A binder to this site on shikimate kinase from Clostridium botulinum had to cover exposed aromatic and methionine side chains while accommodating the acidic and basic groups scattered among them. On such a mixed, largely helical surface, burying a nonpolar patch can also strip water from a neighbouring charge.

The target sequence was: MENIVLIGMPLSGKSTLGRELSKILKYDLIDTDTLIEEMEDKSIKEIFKIYGEDYFREKELKIINKLKKESNKVISTGGGLPIYNKNIYELKKIGFTVYLKVPLEELIKRMVKKEYDTRPLLKNNDTKFLEEMYKNRIEIYEKAHTIICNTNYKESLITIVRTYKKWKGI

The starting binder, a nanobody, was: QLQLVESGGGLVQAGGSMRLSCAASGSISYSYMGWHRQAPGKQRELVAAINVDKTRYDDSVKGRFTISRDNTKNTVYLQMNSLKVEDTAVYYCARADFVELRYAYWGQGTQVTVSS

Backbone model:
């Protein structure tokens, strides 16, 4: 396998780090949520609203099958992709799987900042849901080949590249 | 469009039991579902949550309440045992919106009144 797979919570920085890794490794970037949007000709919000979450999770299974054919890719996954349908084990066969871990307190800060910037009059009652999601998901994410604390992008990039080269054994 | 309808509330004596039901108009197999409650003059609070087979409870109800679901009926249940007067509230069923990262779909609520 010559792929690197990024997993983690919403707001963990997978897209940003994925773009930088793509440049460093000279790999193309695949974003699984973007690929689903292209297949469905609809945004993620539209897909959930029109067809529901079960439909979206079925589309994620189709993405897993497409990813099995890929090589020399940085794969940024939607937050739920590894969690359901035992997909974490398929991801680990597809490539070197990296959990971008961000402490819950930092995820909450990022969510509050995002809501303030986009919806300044709304209250942050949904921080409890992010906590619940974190607690429910962390055991699956921790099955990754490596765990990177993503609080410093520069250090994260360096560490990921070094660890990936060691995993490949060359 | 997902719709949620609660039922099963009413008046119950302290120490008694009650089961709430939440019927969904569509599949909830992968959804984060929760029971919330709001007592008069208080904030709405999450009481119990379920996602697939993982459950979580507020400390105030742990050991007394059980959340469960039946995917074939698209229904979530809250079994409430050893009820206390403090459990008196309107109970709401809710489904999370994974994109917005919050509980976004709410039922109308069902009143639970626990008498001493």
């Amino acid at each position: 396998m010559e792929n690197i797979v990024l997993i983690g919570m919403p707001l963990s920085g997978k897209s940003t780090l994925g773009r930088e890794l793509s440049k460093i490794l000279k790999y193309d970037l695949i974003d699984t949520d973007t690929l689903i949007e292209e297949m469905e000709d609809k945004s993620i919000k539209e897909i959930f609203k029109i067809y529901g979450e079960d439909y979206f999770r079925e589309k994620e299974l189709k993405i897993i099958n497409k990813l099995k054919k890929e090589s020399n890719k940085v794969i940024s996954t939607g937050g739920g992709l590894p969690i359901y349908n035992k997909n974490i084990y398929e991801l680990k066969k597809i490539g070197f799987t990296v959990y971008l871990k961000v402490p819950l307190e930092e995820l909450i800060k990022r969510m509050v900042k995002k809501e303030y910037d986009t919806r300044p009059l709304l209250k942050n009652n949904d921080t409890k849901f992010l906590e619940e999601m974190y607690k429910n998901r962390i055991e699956i994410y921790e099955k990754a080949h490596t765990i990177i604390c993503n609080t410093n992008y520069k250090e994260s990039l360096i560490t990921i590249v070094r660890t990936y080269k060691k995993w490949k054994g060359i | 469009q997902l719709q949620l309808v609660e039922s099963g509330g009413g008046l119950v004596q302290a120490g008694g039991s009650m089961r709430l039901s939440c019927a969904a108009s569509g599949s909830i197999s992968y959804s984060y579902m929760g029971w919330h409650r709001q007592a008069p003059g208080k904030q709405r609070e999450l009481v119990a949550a379920i996602n697939v087979d993982k459950t979580r409870y507020d400390d105030s109800v742990k050991g007394r309440f059980t959340i469960s679901r039946d995917n074939t009926k698209n229904t979530v249940y809250l079994q409430m045992n050893s009820l206390k007067v403090e459990d008196t509230a309107v109970y709401y069923c809710a489904r999370a919106d994974f994109v917005e990262l919050r509980y976004a779909y709410w039922g109308q609520g069902t009143q639970v009144t626990v008498s001493s």

All structures and binding outcomes here were computed by a predictive model, and none was measured at the bench. Residues are numbered sequentially along each chain, without an antibody numbering scheme. Each step edited the best design so far, the incumbent, and was judged against it.

The first step combined R95N and E100Y in CDR3. Binder Arg95 had grazed target Gly52 and Glu53, while Glu100 formed salt bridges with target Lys45 and Arg119. The variant was predicted to bind far worse, and the model could not place it reliably. Loss of the ion pairs was one possible cause, but the two edits could not be separated.

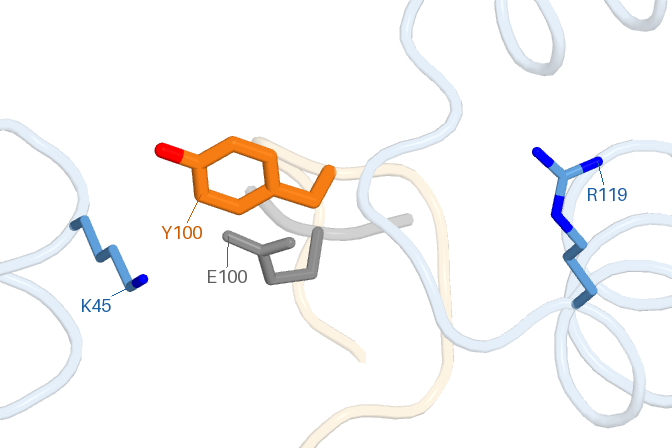
The E100Y edit beside target Lys45 and Arg119, with the old side chain in gray, the new one in orange and target residues in blue. Each close-up shows one of several predicted models, with close polar atoms joined by dashes; a bond that most other predictions lack is treated as absent in the text.

The second step paired F98P with E100D, replacing a ring that rested on target Phe48 and shortening the acid that bridged target Lys45 and Arg119. The calculation favored this variant, which became the incumbent. Pro98 still lay against Phe48, and Asp100 kept only the Lys45 bridge. Proline may have stiffened the loop in a useful shape, though neither edit could be credited alone.

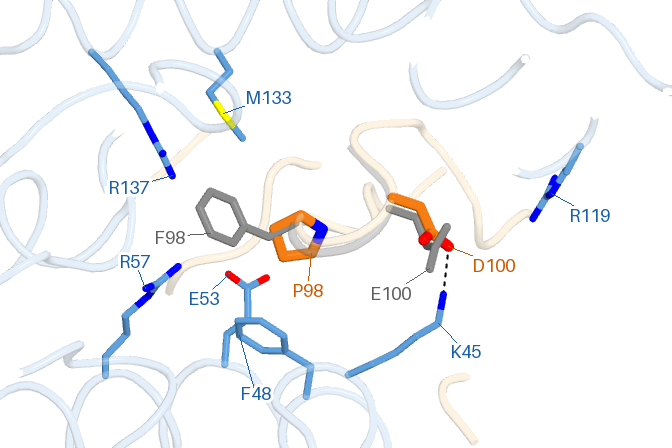
The F98P and E100D edits, with target residues including Lys45, Phe48 and Arg119.

Next, D97S removed another CDR3 carboxylate that paired with target Lys45. The score was essentially unchanged, and the incumbent stayed. Ser97 only brushed target Phe129, while CDR1 gained contacts with target Asp54. The bridge from position 97 thus seemed dispensable, perhaps because binder Asp100 already served the same lysine.

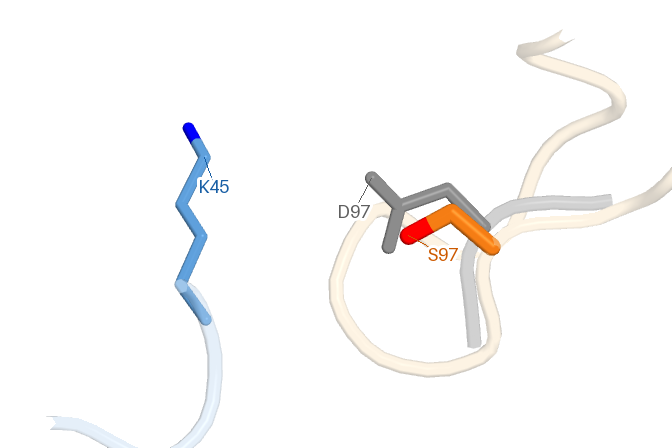
The D97S edit beside target Lys45.

In the fourth step, Y103R replaced a CDR3 tyrosine that lay against target Phe129 and hydrogen-bonded to target Glu132. By the model, the variant was less likely to bind. Arg103 settled on target Leu121 instead, the binder shifted, and its Asp100 lost the bridge to target Lys45. A positive charge near a glutamate was apparently no substitute for a ring and hydroxyl that satisfied two neighbours at once.

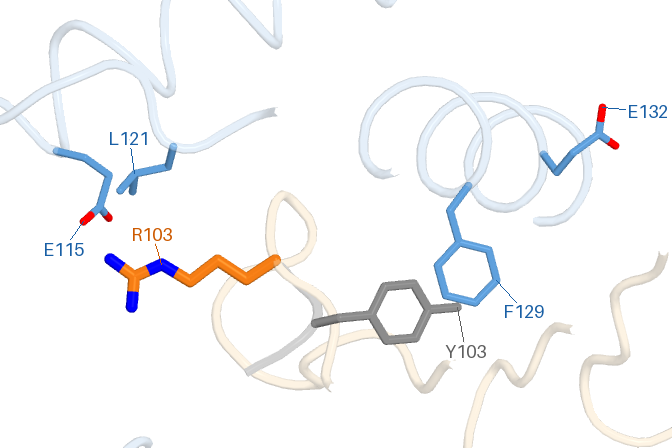
The Y103R edit with target Glu115, Leu121, Phe129 and Glu132.

The fifth step enlarged two adjacent CDR3 residues through A96L and D97E. Ala96 had sat against target Phe129, and Asp97 had paired with target Lys45. The result was far inferior by the score and had no dependable bound arrangement. Leucine may have been too bulky for the space beside Phe129, although the longer acid could also have disturbed the loop.

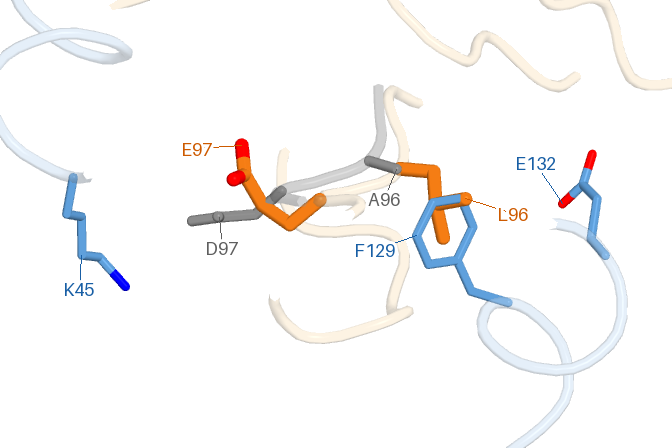
The A96L and D97E edits, laid onto the earlier design's pose, with target Lys45, Phe129 and Glu132.

Y30N and R95H were then made together. In CDR1, Tyr30 had nestled among target Glu53, Asp54, Arg57 and Tyr84 and hydrogen-bonded to target Asn85, whereas binder Arg95 scarcely reached Glu53. The calculation strongly disfavored the pair and left the binder's position uncertain. Losing the tyrosine's broad contact was a plausible cause, but a structural role for Arg95 could not be excluded.

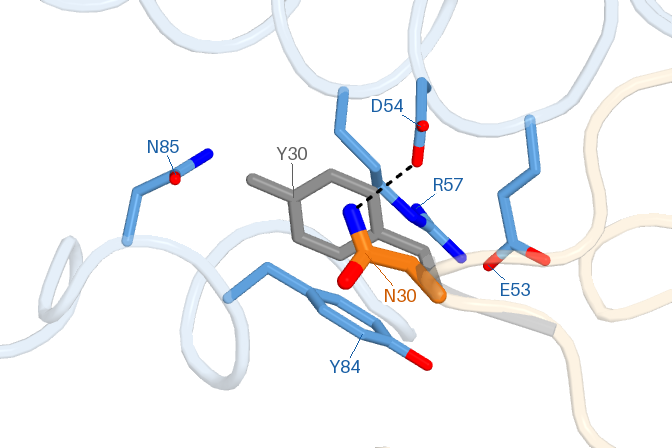
The Y30N edit among target Glu53, Asp54, Arg57, Tyr84 and Asn85.

The seventh step joined A49D in CDR2 to D100A in CDR3. Ala49 had touched target Glu132, and Asp100 had bridged to target Lys45. This variant was predicted to bind worse. Asp49 brought a negative charge close to Glu132, and Ala100 made only glancing contact with target Glu115. Repulsion at one position and a missing partner at the other may both have contributed.

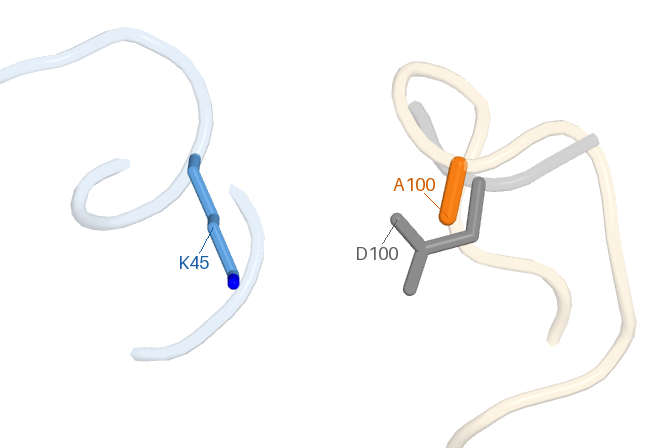
The D100A edit beside target Lys45.

The eighth step made the single edit Y30D, at the tyrosine lying among target Glu53, Asp54, Arg57, Tyr84 and Asn85. The model judged binding far less likely and found no convincing placement. Here the loss belonged to position 30 alone. Aspartate probably failed to fill the ring's space, and it would also have brought an acid toward two target carboxylates.

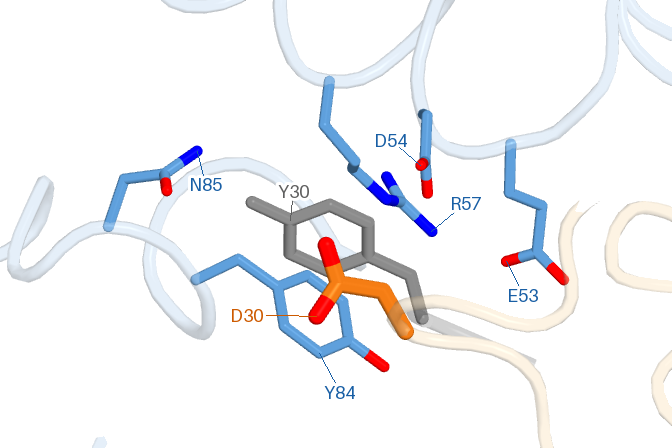
The Y30D edit, laid onto the earlier design's pose, with target Glu53, Asp54, Arg57, Tyr84 and Asn85.

Y32N changed the other CDR1 tyrosine, which spanned target Phe129, Glu132, Met133 and Asn136. Predicted binding was far worse, and no trustworthy complex emerged. Asparagine can form hydrogen bonds, but it presumably lacked the reach and nonpolar area to cover this face of the helix.

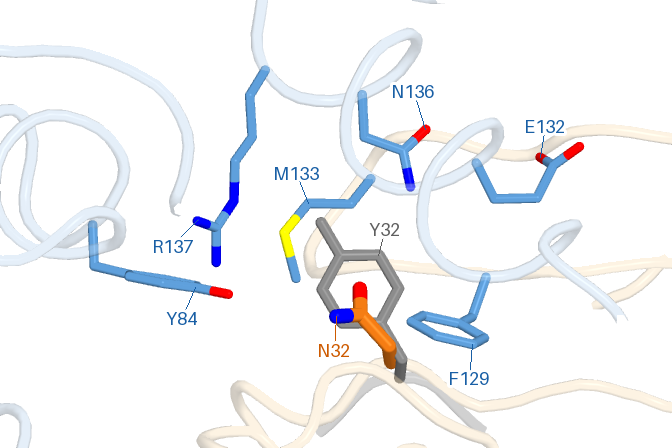
The Y32N edit with target residues including Phe129, Glu132, Met133 and Asn136.

In the tenth step, S29G removed a side chain that skimmed target Asp54, and Y30F took the hydroxyl from the tyrosine that bonded to target Asn85. The variant was inferior by the score. Gly29 remained a marginal contact, while Phe30 kept the ring's packing partners and gained a backbone hydrogen bond to Asp54, but lost the bond to Asn85. The ring seemed to do much of the work, and the deficit could have come from the missing hydroxyl or from glycine's flexibility.

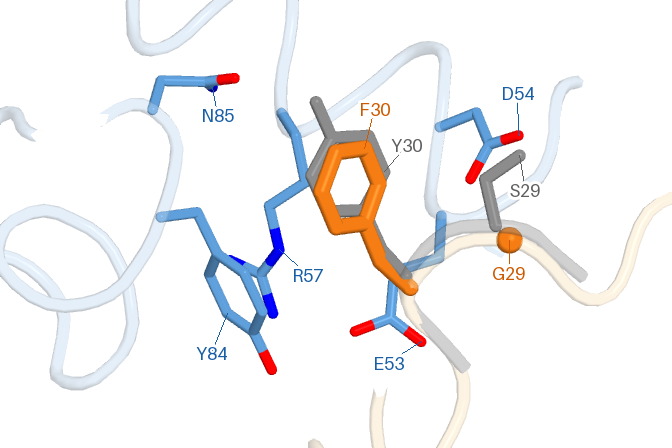
The S29G and Y30F edits with target Glu53, Asp54, Arg57, Tyr84 and Asn85.

R56T and R102G next replaced two binder arginines. Arg56 in CDR2 had leaned on target Lys135, and Arg102 in CDR3 had formed a salt bridge with target Glu115. The pair was heavily disfavored by the calculation, with no reliable geometry to inspect. A lost ion pair and a looser CDR3 were reasonable suspects, but the threonine's share was unknown.

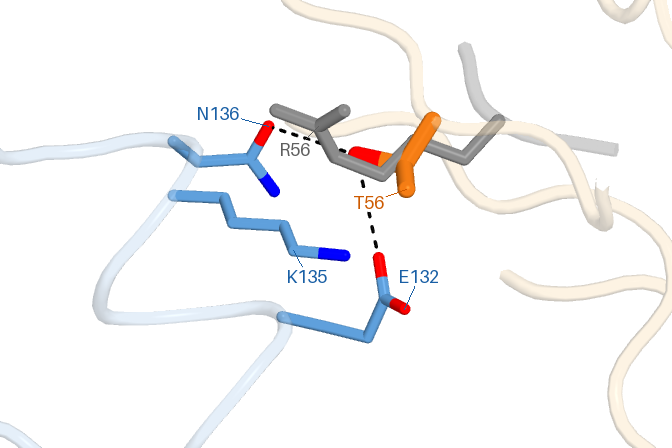
The R56T edit near target Glu132, Lys135 and Asn136.

The twelfth step, S29R, lengthened the CDR1 residue that had only just reached target Asp54. It was predicted to bind better, and the new incumbent carried it along with F98P and E100D. Arg29 lay against Asp54 and formed a salt bridge with it, and binder Lys54 gained a hydrogen bond to the backbone of target Asn136. The long cation probably supplied both the reach and the complementary charge that serine lacked.

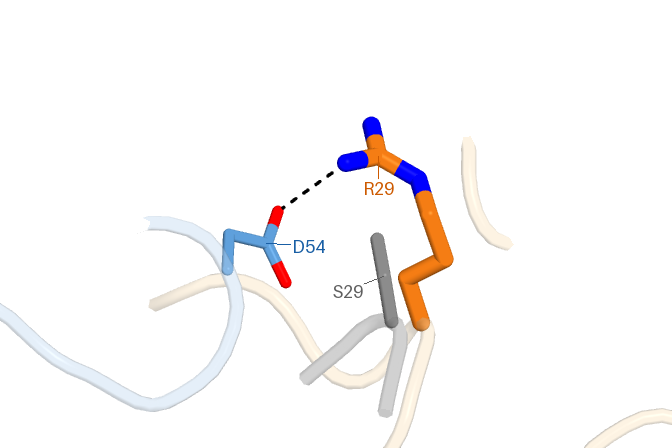
The S29R edit beside target Asp54.

The following step combined R29S with L101I. Arg29 had paired with target Asp54, and Leu101 in CDR3 had fitted against target Pro10, Met111 and Met133. By the model, this variant was far less likely to bind. Ser29 hardly met Asp54, and the binder shifted, with Ile101 now against target Met9, Leu130, Met133 and Arg137 and framework residues drawn into the interface. The fall seemed too large for the reversion alone, suggesting that isoleucine's branch near the backbone also fitted poorly.

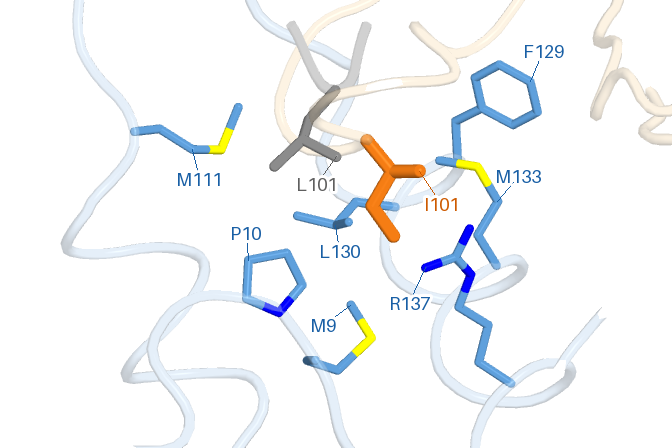
The L101I edit with target residues including Met9, Pro10, Met111, Leu130 and Met133.

In the fourteenth step, S27T altered a CDR1 serine hydrogen-bonded to target Asp54, and D100L replaced the acid paired with target Lys45. The calculation disfavored the combination. Thr27 kept the hydrogen bond and added packing, whereas Leu100 left Lys45 and merely brushed target Met111. The contacts pointed toward position 100 as the likelier cause, without isolating it.

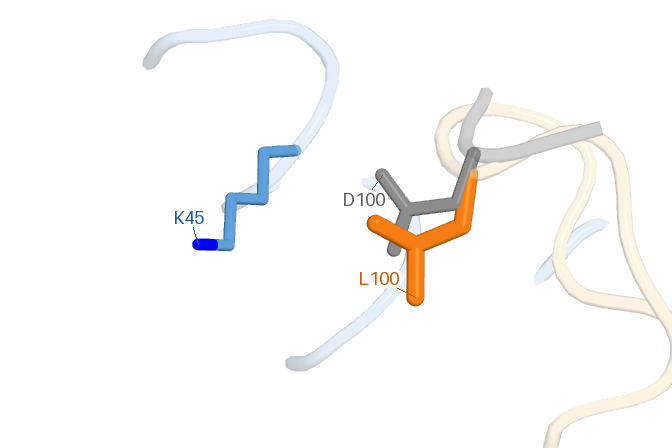
The D100L edit beside target Lys45.

S27Y and V99F then introduced two aromatic rings. Ser27 had bonded to target Asp54, and Val99 in CDR3 had rested on target Lys45 and Phe48. The variant was predicted to bind worse. Tyr27 touched Asp54 without the hydrogen bond, and Phe99 found no lasting partner. Either larger side chain may have been unable to adopt the geometry of the smaller one.

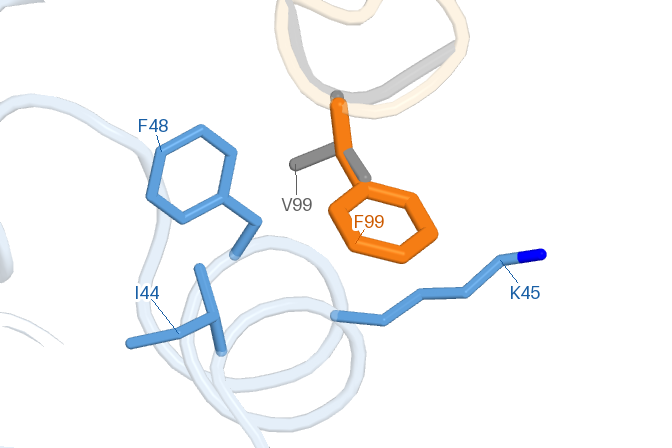
The V99F edit near target Ile44, Lys45 and Phe48.

The sixteenth step coupled R56Q with D100H. Arg56 had lain against target Lys135, placing two positive charges close together, and Asp100 had bridged to target Lys45. This variant was superior by the score and became the incumbent. Gln56 contacted target Glu132 and hydrogen-bonded to its backbone, while His100 stayed against Lys45 without a salt bridge. Relief of repulsion and the new hydrogen bond may explain the gain, although neither edit was tested alone.

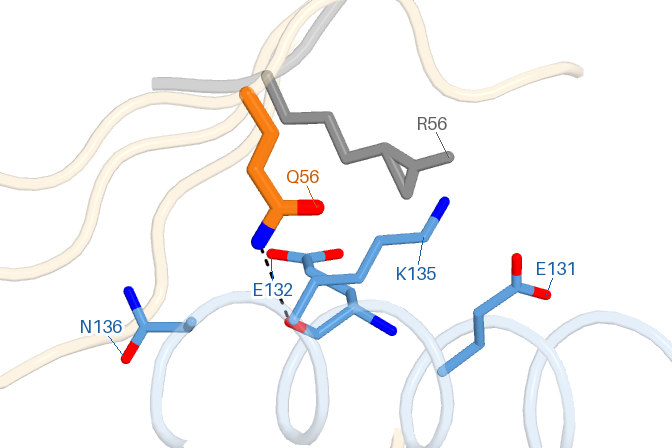
The R56Q edit with target Glu131, Glu132, Lys135 and Asn136.

That variant was the best of the series. It carried S29R, R56Q, F98P and E100H relative to the start, was predicted to bind far better than the start, and had a confidently modelled interface.

Its sequence was: QLQLVESGGGLVQAGGSMRLSCAASGSIRYSYMGWHRQAPGKQRELVAAINVDKTQYDDSVKGRFTISRDNTKNTVYLQMNSLKVEDTAVYYCARADPVHLRYAYWGQGTQVTVSS

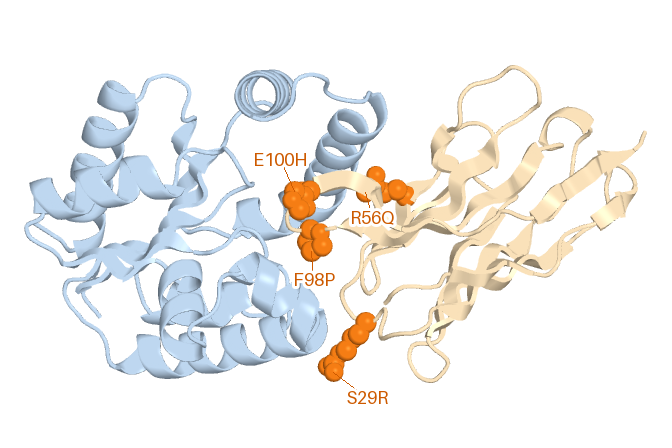
The whole final complex, with the target in pale blue, the binder in pale orange and the side chains that differ from the start as orange spheres.

Taken together, the predictions favored an interface built on binder tyrosines, each supported by a single-edit comparison: Tyr30 against the target patch around Asp54, Tyr84 and Asn85, Tyr32 across target Phe129, Met133 and Asn136, and Tyr103 on target Phe129 and Glu132. Paired edits suggested, less firmly, that CDR3 needed closely fitted nonpolar residues, with Ala96 on target Phe129, Pro98 and Val99 on target Phe48, and Leu101 on target Pro10 and Met133.

Around this core, the predictions favored arginine at binder position 29 and a small hydrogen-bonding residue at 27, both facing target Asp54, along with neutral glutamine at 56. Position 100 fared best in designs that kept it in contact with target Lys45, with or without a negative charge. The changes to avoid, by the model, were trading the tyrosines for small polar or charged residues and, more tentatively, adding bulk at 96 or 99, moving the branch at 101, removing the arginines at 95 or 102, or placing an acid beside target Glu132.